# Changes to a nanobody against a Bradyrhizobium TonB family protein

The target is a TonB family protein from Bradyrhizobium.

Target sequence: MSSFQGQMRRAVESALIYPASARATGQHGRARVTFDYLDGRVSGISLSQSSGSSVLDQAALATIRSAHYPPPPPEMSHRTLHLSIFVEFKGGT

Starting nanobody, numbered sequentially rather than by an antibody scheme: EVQLVESGGGLVEAGGSLRLSCVASGLTFSDYDMAWFRQVPGQEREFVSHISSFGSVTYYADSVKGRFTISRDNAKNAMYLQMNELKPDDTAVYYCAALDPDKLFVDDPESMKFWGQGTQVTVSS

In silico complex, binder last:
């Protein structure tokens, strides 16, 4: 596991807001979101696997859109990276 | 046991077309993003194309963009690569691969959980 991968996951986790309606009804799960990353900025954000909840899916897309991403490692600078990550909404927390 | 089996390789003249197939067994195919890679002897495996588990997202290496089209049919547990306008530089062993769902990079060979055995594509000038 690279430190960049861990930094990316931490940035996403820090931006995550569990929707109140989903929390109140006990909805949980994870959605897979695929996106392009270039020098700290994301684009082409798409849901590649549903959580099974449209509310959580929309929250997952919003999370990827709003996160504050780290800079790329030097060897990946100025190159578009094709990334995919699960955004997970854990029940009870 | 997971198996990915490529087919459709062969010898073709430059400018021609081939269609590769990859048939999967031993996994829930629709849970996996899939990819094509290729390898020339003495070189590392090169990313060719990616398709998300339900086909909503595709990526292509710059060298094949506009000429190759990836697709999948989850009902048949199959993925395809349509290769048009083939060039001698496309000569390689082509591998299908299933992405490890916990990996970040969709176009990195180290992100792949399962690999096929490969099919040879040879493009003559």
């Amino acid at each position: 596991m690279s430190s960049f991968q861990g930094q990316m996951r931490r940035a996403v986790e820090s931006a995550l807001i569990y929707p109140a309606s989903a929390r109140a009804t006990g909805q949980h799960g994870r959605a897979r979101v695929t996106f392009d990353y270039l020098d700290g900025r994301v684009s082409g954000i798409s849901l590649s696997q549903s959580s099974g909840s449209s509310v959580l899916d929309q929250a997952a897309l919003a999370t990827i859109r709003s996160a504050h991403y780290p800079p790329p490692p030097p060897e990946m600078s100025h190159r578009t990276l094709h990334l995919s990550i699960f955004v997970e909404f854990k029940g009870g927390t | 046991e997971v198996q990915l089996v490529e087919s459709g390789g062969g010898l073709v003249e430059a400018g021609g077309s081939l269609r590769l197939s990859c048939v999967a067994s031993g996994l829930t195919f629709s849970d996996y993003d899939m990819a094509w890679f290729r390898q020339v002897p003495g070189q590392e495996r090169e990313f060719v194309s990616h398709i998300s588990s339900f086909g909503s997202v595709t990526y292509y290496a710059d060298s094949v963009k506009g000429r190759f089209t990836i697709s999948r049919d989850n009902a048949k547990n199959a993925m395809y690569l349509q290769m048009n306008e083939l060039k001698p530089d496309d000569t390689a062993v082509y591998y299908c691969a299933a992405l490890d769902p916990d990996k970040l990079f969709v176009d990195d060979p180290e992100s792949m959980k399962f690999w096929g055995q490969g099919t040879q594509v040879t493009v003559s000038s």

All structures and outcomes here are computed from a predicted model of each complex, and none is measured.

1. The first mutant carries S52Y in the binder's CDR2, where the serine only grazes target S48. It scores far below the baseline, the starting nanobody. The tyrosine hydrogen-bonds to target T34 and packs against T34 and S48, and binder P101 reaches target F86, but binder V57 loses its hold on T34. The large ring probably displaces its neighbor from the strand surface.

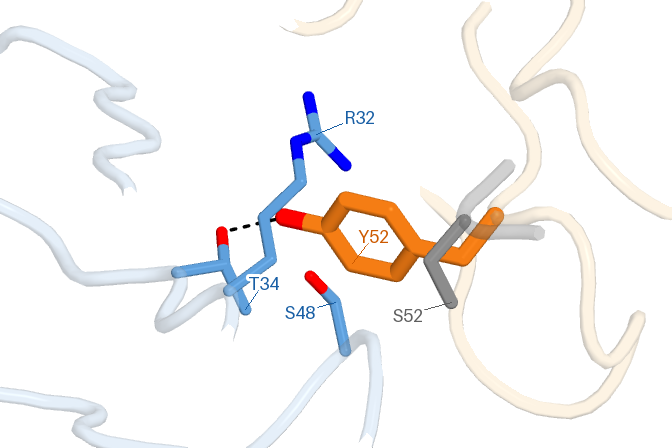
Binder change S52Y near target R32, T34 and S48, with the old side chain gray, the new one orange and target residues blue. The close-ups each come from a single predicted structure, whose polar contacts are dashed; the discussion ignores those that don't recur across predictions.

2. S56N in CDR2 is combined with F105Y and D107F in CDR3. Originally S56 skims target S46, L47 and S48, F105 packs against target F4, M76 and L83, and D107 brushes target H82. Predicted affinity decreases sharply. N56 bonds to the target's L47 backbone and F107 meets target L81, but Y105 loses M76, and binder P101, L104 and V106 each give up a contact. CDR3 seems to be unsettled, though no single change can be blamed.

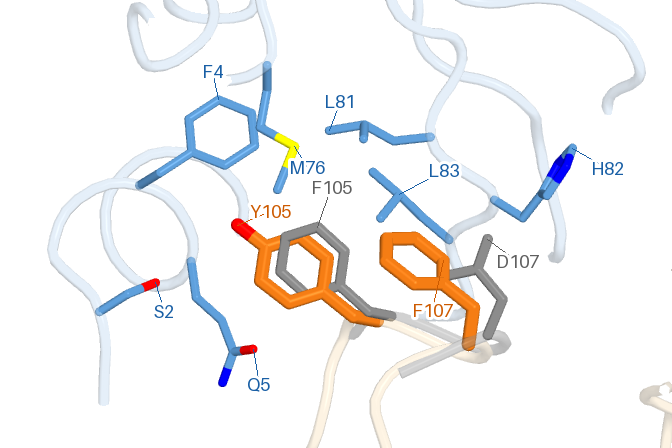
F105Y and D107F with target F4, M76, L81, H82 and L83.

3. V57L lengthens a CDR2 side chain that rests on target T34. Predicted affinity is lower. Leucine keeps T34 and adds target S46, while binder P101 gains target F86, so lost contacts do not explain the result. A shorter side chain may simply fit this polar surface better.

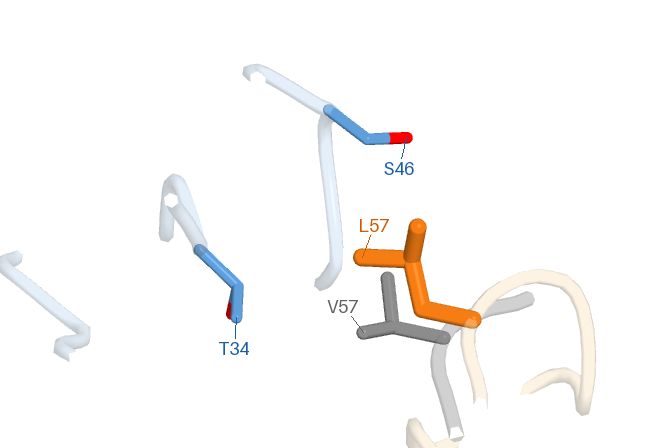
V57L beside target T34 and S46.

4. In CDR3, V106 forms a backbone-to-backbone hydrogen bond with target H82 and lies against H82, L83 and S84. The V106L mutant scores below the baseline. Leucine retains these contacts, but binder P101 loses its backbone bond to target R32. Valine branches at the beta carbon and favors an extended backbone, which may suit pairing with the target strand.

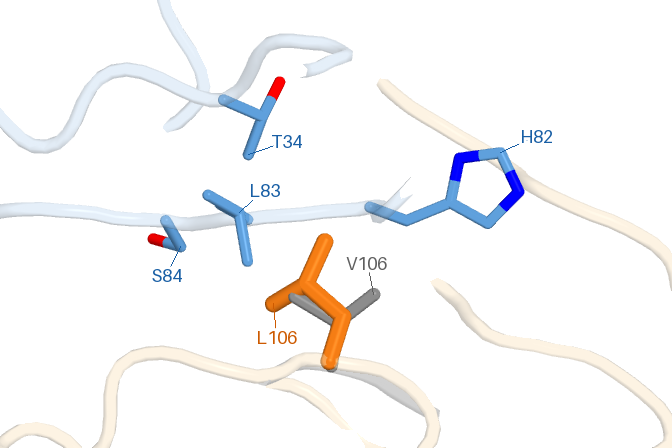
V106L with target T34, H82, L83 and S84.

5. Y59M, P101S and D102G come together. In CDR2, Y59 packs against target T34 and H82 and hydrogen-bonds to D36; in CDR3, P101 and D102 make backbone hydrogen bonds with target R32 and R9, respectively. The mutant falls far below the baseline, and the model cannot place it reliably. Removing a proline and adding a glycine could loosen CDR3, and losing the tyrosine may add to the cost.

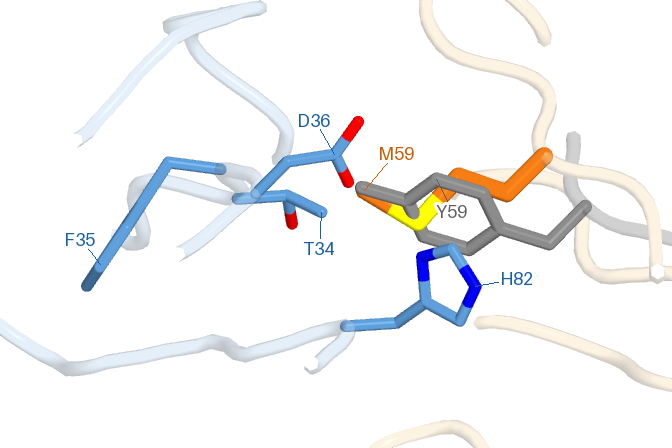
Y59M with target T34, F35, D36 and H82.

6. The next changes are S56W, V57N and K103N. Of the old residues, only V57 has a firm contact, with target T34; S56 lies lightly against target S46 to S48, and K103 against target Q5, R9, R32 and S84. Predicted affinity is much lower. No trustworthy complex emerges, so crowding by the tryptophan is only one possible cause.

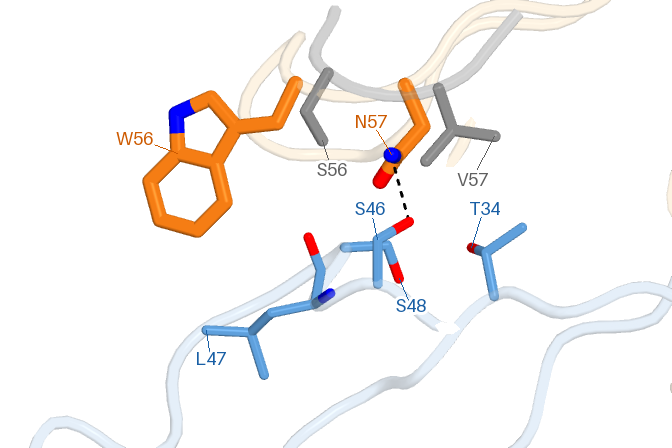
V57N and S56W near target T34, S46, L47 and S48.

7. V106Y puts an aromatic ring in place of the valine that pairs with target H82 and touches L83 and S84. Predicted affinity decreases steeply, and the binding arrangement becomes uncertain. As this is the only change, the likely reading is that the site has too little room for tyrosine.

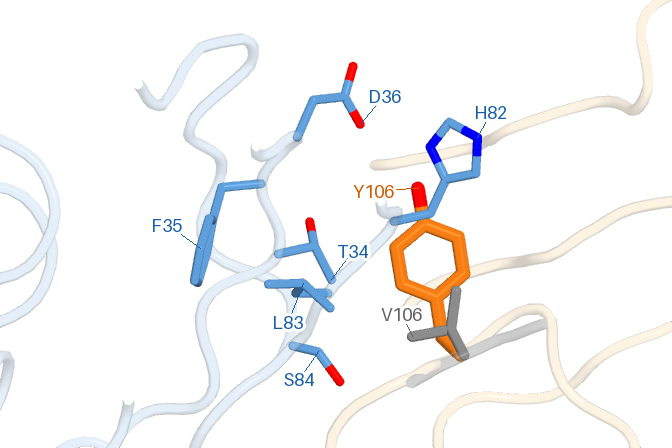
V106Y with target T34, D36, H82, L83 and S84.

8. V106L returns with S56D and D102T. In the baseline, V106 pairs with target H82, S56 skims target S46 to S48, and D102 makes a backbone bond with target R9. This mutant scores far lower. T102 keeps the R9 bond and D56 hardly meets the target. L106 now reaches target T34, while binder V57 and Y59 both lose it, suggesting competition for space, although the other changes may contribute.

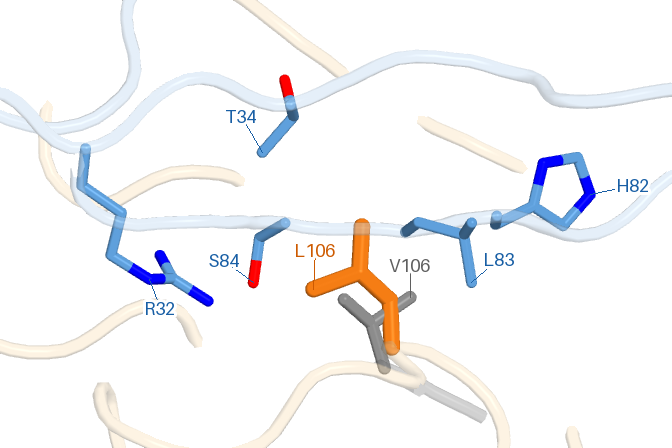
V106L with target R32, T34, H82, L83 and S84.

9. F105L replaces the CDR3 ring that packs against target F4, M76 and L83. Predicted affinity is essentially unchanged, and F105 stays. Leucine settles against target M1, L81 and L83; binder L104 loses target F4, and binder F54 gains target Q49. This nonpolar patch appears to accept aliphatic as well as aromatic side chains.

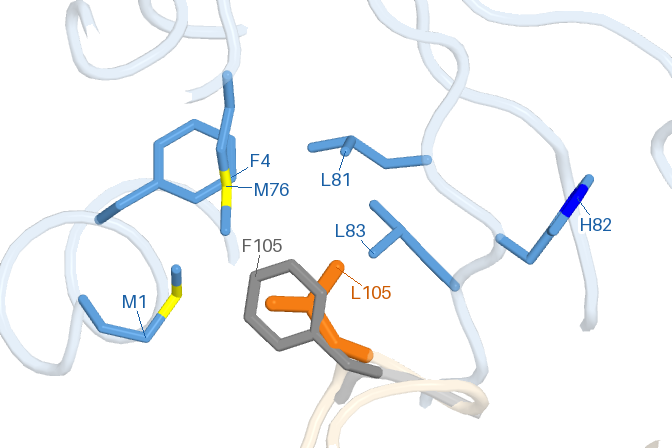
F105L among target M1, F4, M76, L81 and L83.

10. V57S, L104M and V106I alter the residues lying on target T34, on target F4, Q5, M8 and L83, and on target H82 to S84, respectively. The mutant scores level with the baseline and is not kept. S57 hydrogen-bonds to target S46. M104 preserves the leucine's backbone pairing with target S84 and packs against Q5, M8, R9 and I85. I106 reproduces valine's contacts, consistent with a preference for beta branching.

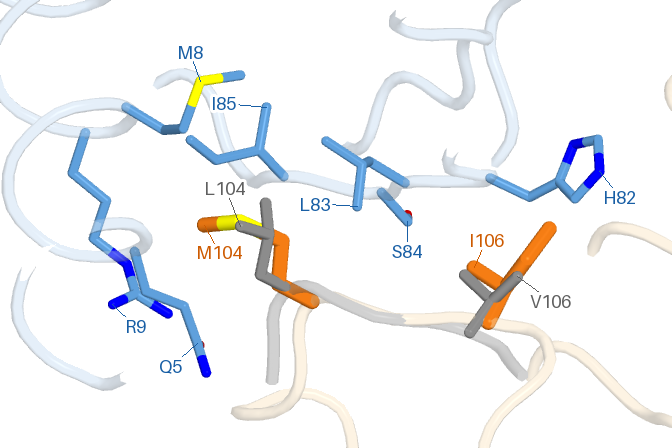
L104M and V106I with target Q5, M8, R9 and H82 to I85.

11. D108Y changes a CDR3 aspartate that has no persistent contact with the target. Predicted affinity increases, and this mutant becomes the baseline. The tyrosine packs against M76 in a target loop. A ring can cover methionine's nonpolar surface as a short carboxylate cannot, which probably extends the hydrophobic interface.

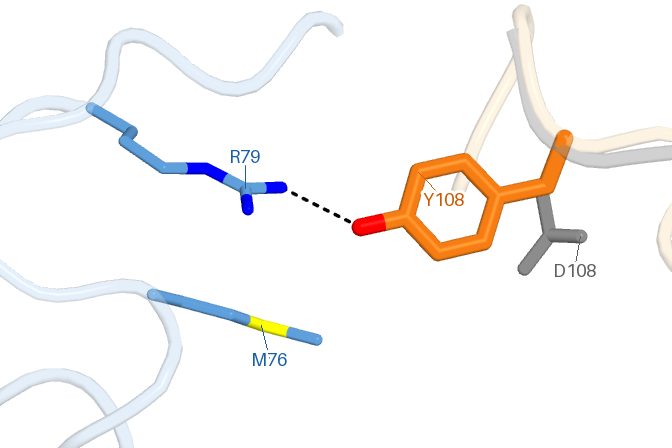
D108Y near target M76 and R79.

12. S53T, S56T and V57T place threonines along CDR2. In the new baseline, S53 and S56 hydrogen-bond to the backbones of target S48 and L47, respectively, and V57 rests on target T34. The score drops far below the baseline. All the threonines make only glancing contact, and binder Y59 loses T34. Together they seem to loosen CDR2 from the target strands.

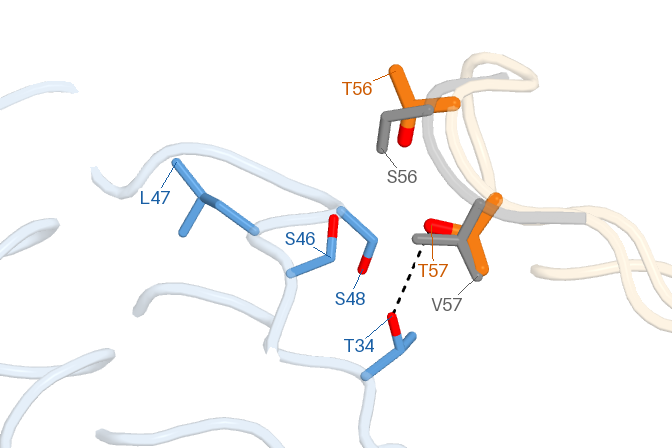
V57T and S56T with target T34, S46, L47 and S48.

13. L99M, K103G and L104M all fall in CDR3. L99 grazes target R32 and K103 grazes target R9 and S84, while L104 packs against target F4, Q5, M8 and L83. The mutant scores above the baseline and replaces it. M99 packs against R32, G103 makes a backbone bond with R32, and M104 trades F4 for target R9 and I85. Binder D31, D33 and S53 engage target Q49, although D33 loses its salt bridge to R32 and binder V106 and D107 shed some packing. Flexible methionines and the removal of a lysine near target arginines may both help, but their shares cannot be separated.

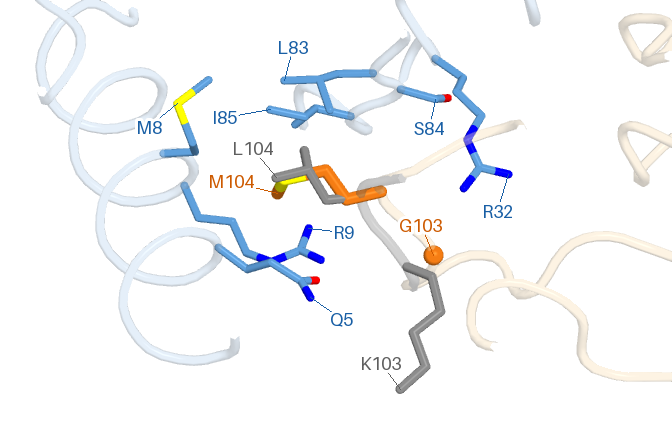
L104M and K103G with target Q5, M8, R9, R32 and L83 to I85.

14. D33E in CDR1 joins D102Q and M104N. D33 hydrogen-bonds to target Q49, D102 makes a backbone bond with target R9, and M104 sits between the target's helix and strand, at M8, L83 and I85. Predicted affinity is far lower, with no dependable placement of the binder. A short polar asparagine would fill the methionine's site poorly, though the other changes could also matter.

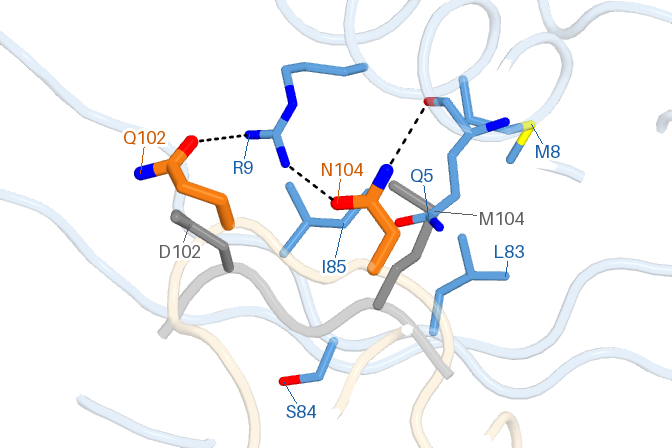
M104N and D102Q with target Q5, M8, R9 and L83 to I85.

15. S56T is now made alone, at the serine that bonds to the backbone of target L47. The score holds about steady, and S56 is retained. Threonine makes only faint contact with L47, so that hydrogen bond appears dispensable in this baseline.

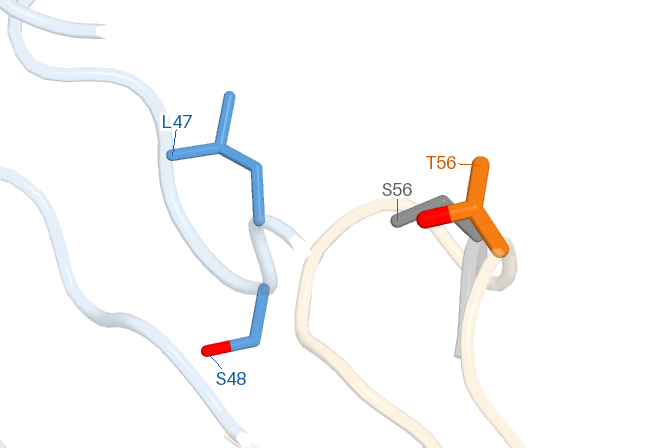
S56T beside target L47 and S48.

16. This mutant combines D33R, M104L and V106Q. Beforehand, D33 bonds to target Q49, M104 packs against target Q5, M8, R9, L83 and I85, and V106 lies on target H82 and L83. Predicted affinity decreases greatly. L104 and Q106 keep their backbone pairing, but R33, despite bonding to target S84, brings a positive charge against target R32. Binder D31, S52 and S53 lose contacts with target S48 or Q49, while binder Y59 and Y108 make new ones. Charge repulsion is a plausible cause, though it is not isolated.

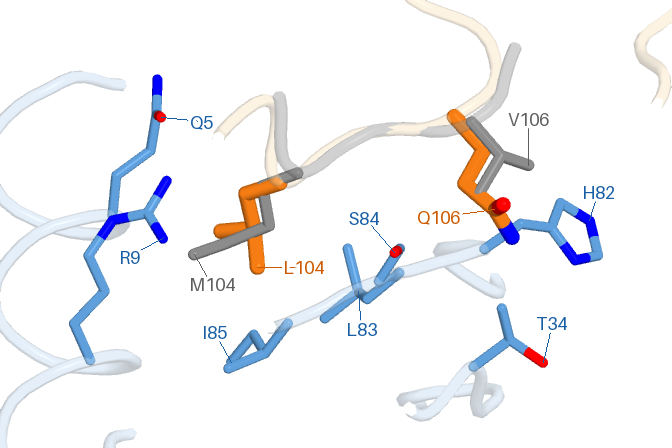
M104L and V106Q with target Q5, R9, T34 and H82 to I85.

17. S53T and V57T reappear, this time with D107E. S53 bonds to the backbone of target S48 and packs against Q49, whereas V57 and D107 only brush the target, around T34 and H82 respectively. Predicted affinity is higher, and all three changes are carried forward. T53 hydrogen-bonds to Q49, T57 both bonds to and packs against T34, and the longer E107 reaches H82. Binder D33 leaves Q49, regains its salt bridge to target R32 and bonds to target S84, while binder D31 and S52 lose contacts. Given mutant 12, the value of these threonines seems to depend on the surrounding sequence.

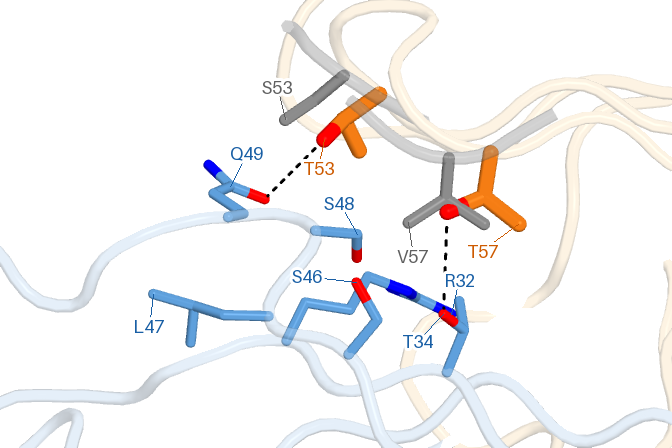
S53T and V57T with target R32, T34 and S46 to Q49.

18. Y59H, P101R and F105G replace residues that pack, in turn, against target H82, target F86, and the target patch of M1, F4, Q5, L81 and L83. The mutant scores far below the baseline. H59 adds a hydrogen bond to H82, and binder D31 forms a salt bridge with target R30, but R101 sits close to that same arginine and G105 leaves the patch almost bare. Lost hydrophobic packing and charge repulsion probably outweigh the new bonds.

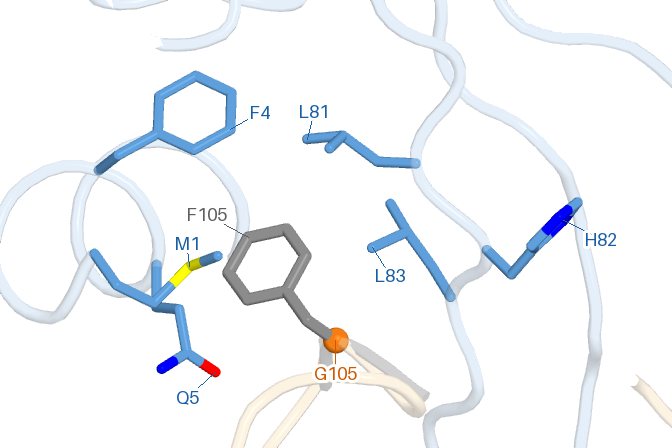
F105G with target M1, F4, Q5, L81, H82 and L83.

19. S52N, F54H and Y59W are made in CDR2, where S52 grazes target S48, F54 packs against target Q49 and Y59 lies on target H82. Predicted affinity is much lower. N52 and H54 make only marginal contact. W59 spreads over H82 and target T34, and binder T57 loses both its bond and its packing there. As in mutants 1 and 8, a larger residue may be crowding position 57 off T34.

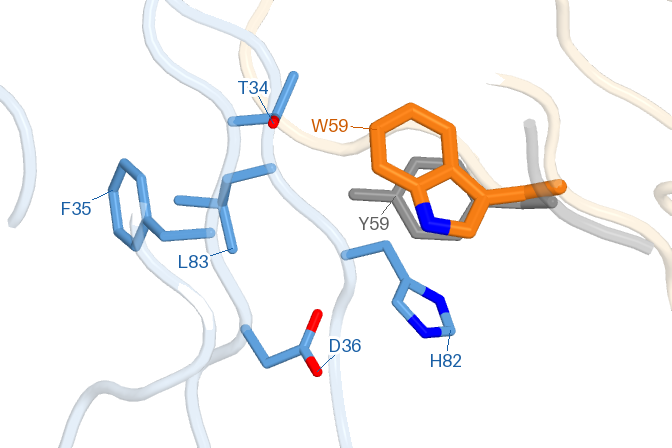
Y59W with target T34, F35, D36, H82 and L83.

The best design overall is mutant 17, which carries S53T, V57T, L99M, K103G, L104M, D107E and D108Y. It scores far above the starting nanobody, and its interface is predicted with confidence.

Final sequence: EVQLVESGGGLVEAGGSLRLSCVASGLTFSDYDMAWFRQVPGQEREFVSHISTFGSTTYYADSVKGRFTISRDNAKNAMYLQMNELKPDDTAVYYCAAMDPDGMFVEYPESMKFWGQGTQVTVSS

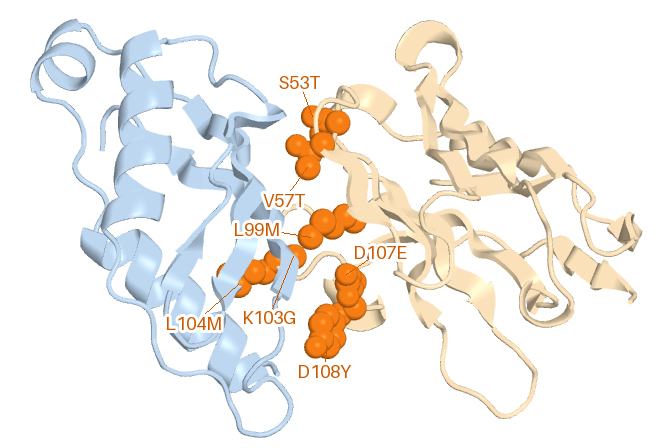
The final complex, with the target pale blue, the binder pale orange and side chains that differ from the start as orange spheres.

The predictions favor a binder whose CDR3 pairs, through the backbones of residues 104 and 106, with target S84 and H82. Position 104 suits methionine or leucine, lying between the helix at target Q5 and M8 and the strand at L83. Position 105 needs a sizeable nonpolar side chain, phenylalanine or leucine, and 106 a compact beta-branched one, valine or isoleucine. Tyrosine at 108 extends the interface to target M1 and M76 and is the only gain traced to a single change. M99, G103 and E107 are favored as parts of combinations.

On the target's polar strands, the best model has binder D33 opposite R32, threonines at 53 and 57 bonding to Q49 and T34, and the rings of binder F54, Y59 and P101 on target Q49, H82 and F86. The predictions disfavor extra bulk around target T34, especially tyrosine at binder 52 or 106. With less certainty, since these changes come in groups, they also disfavor positive charge facing target R30 or R32 and the loss of nonpolar side chains at binder 104 and 105.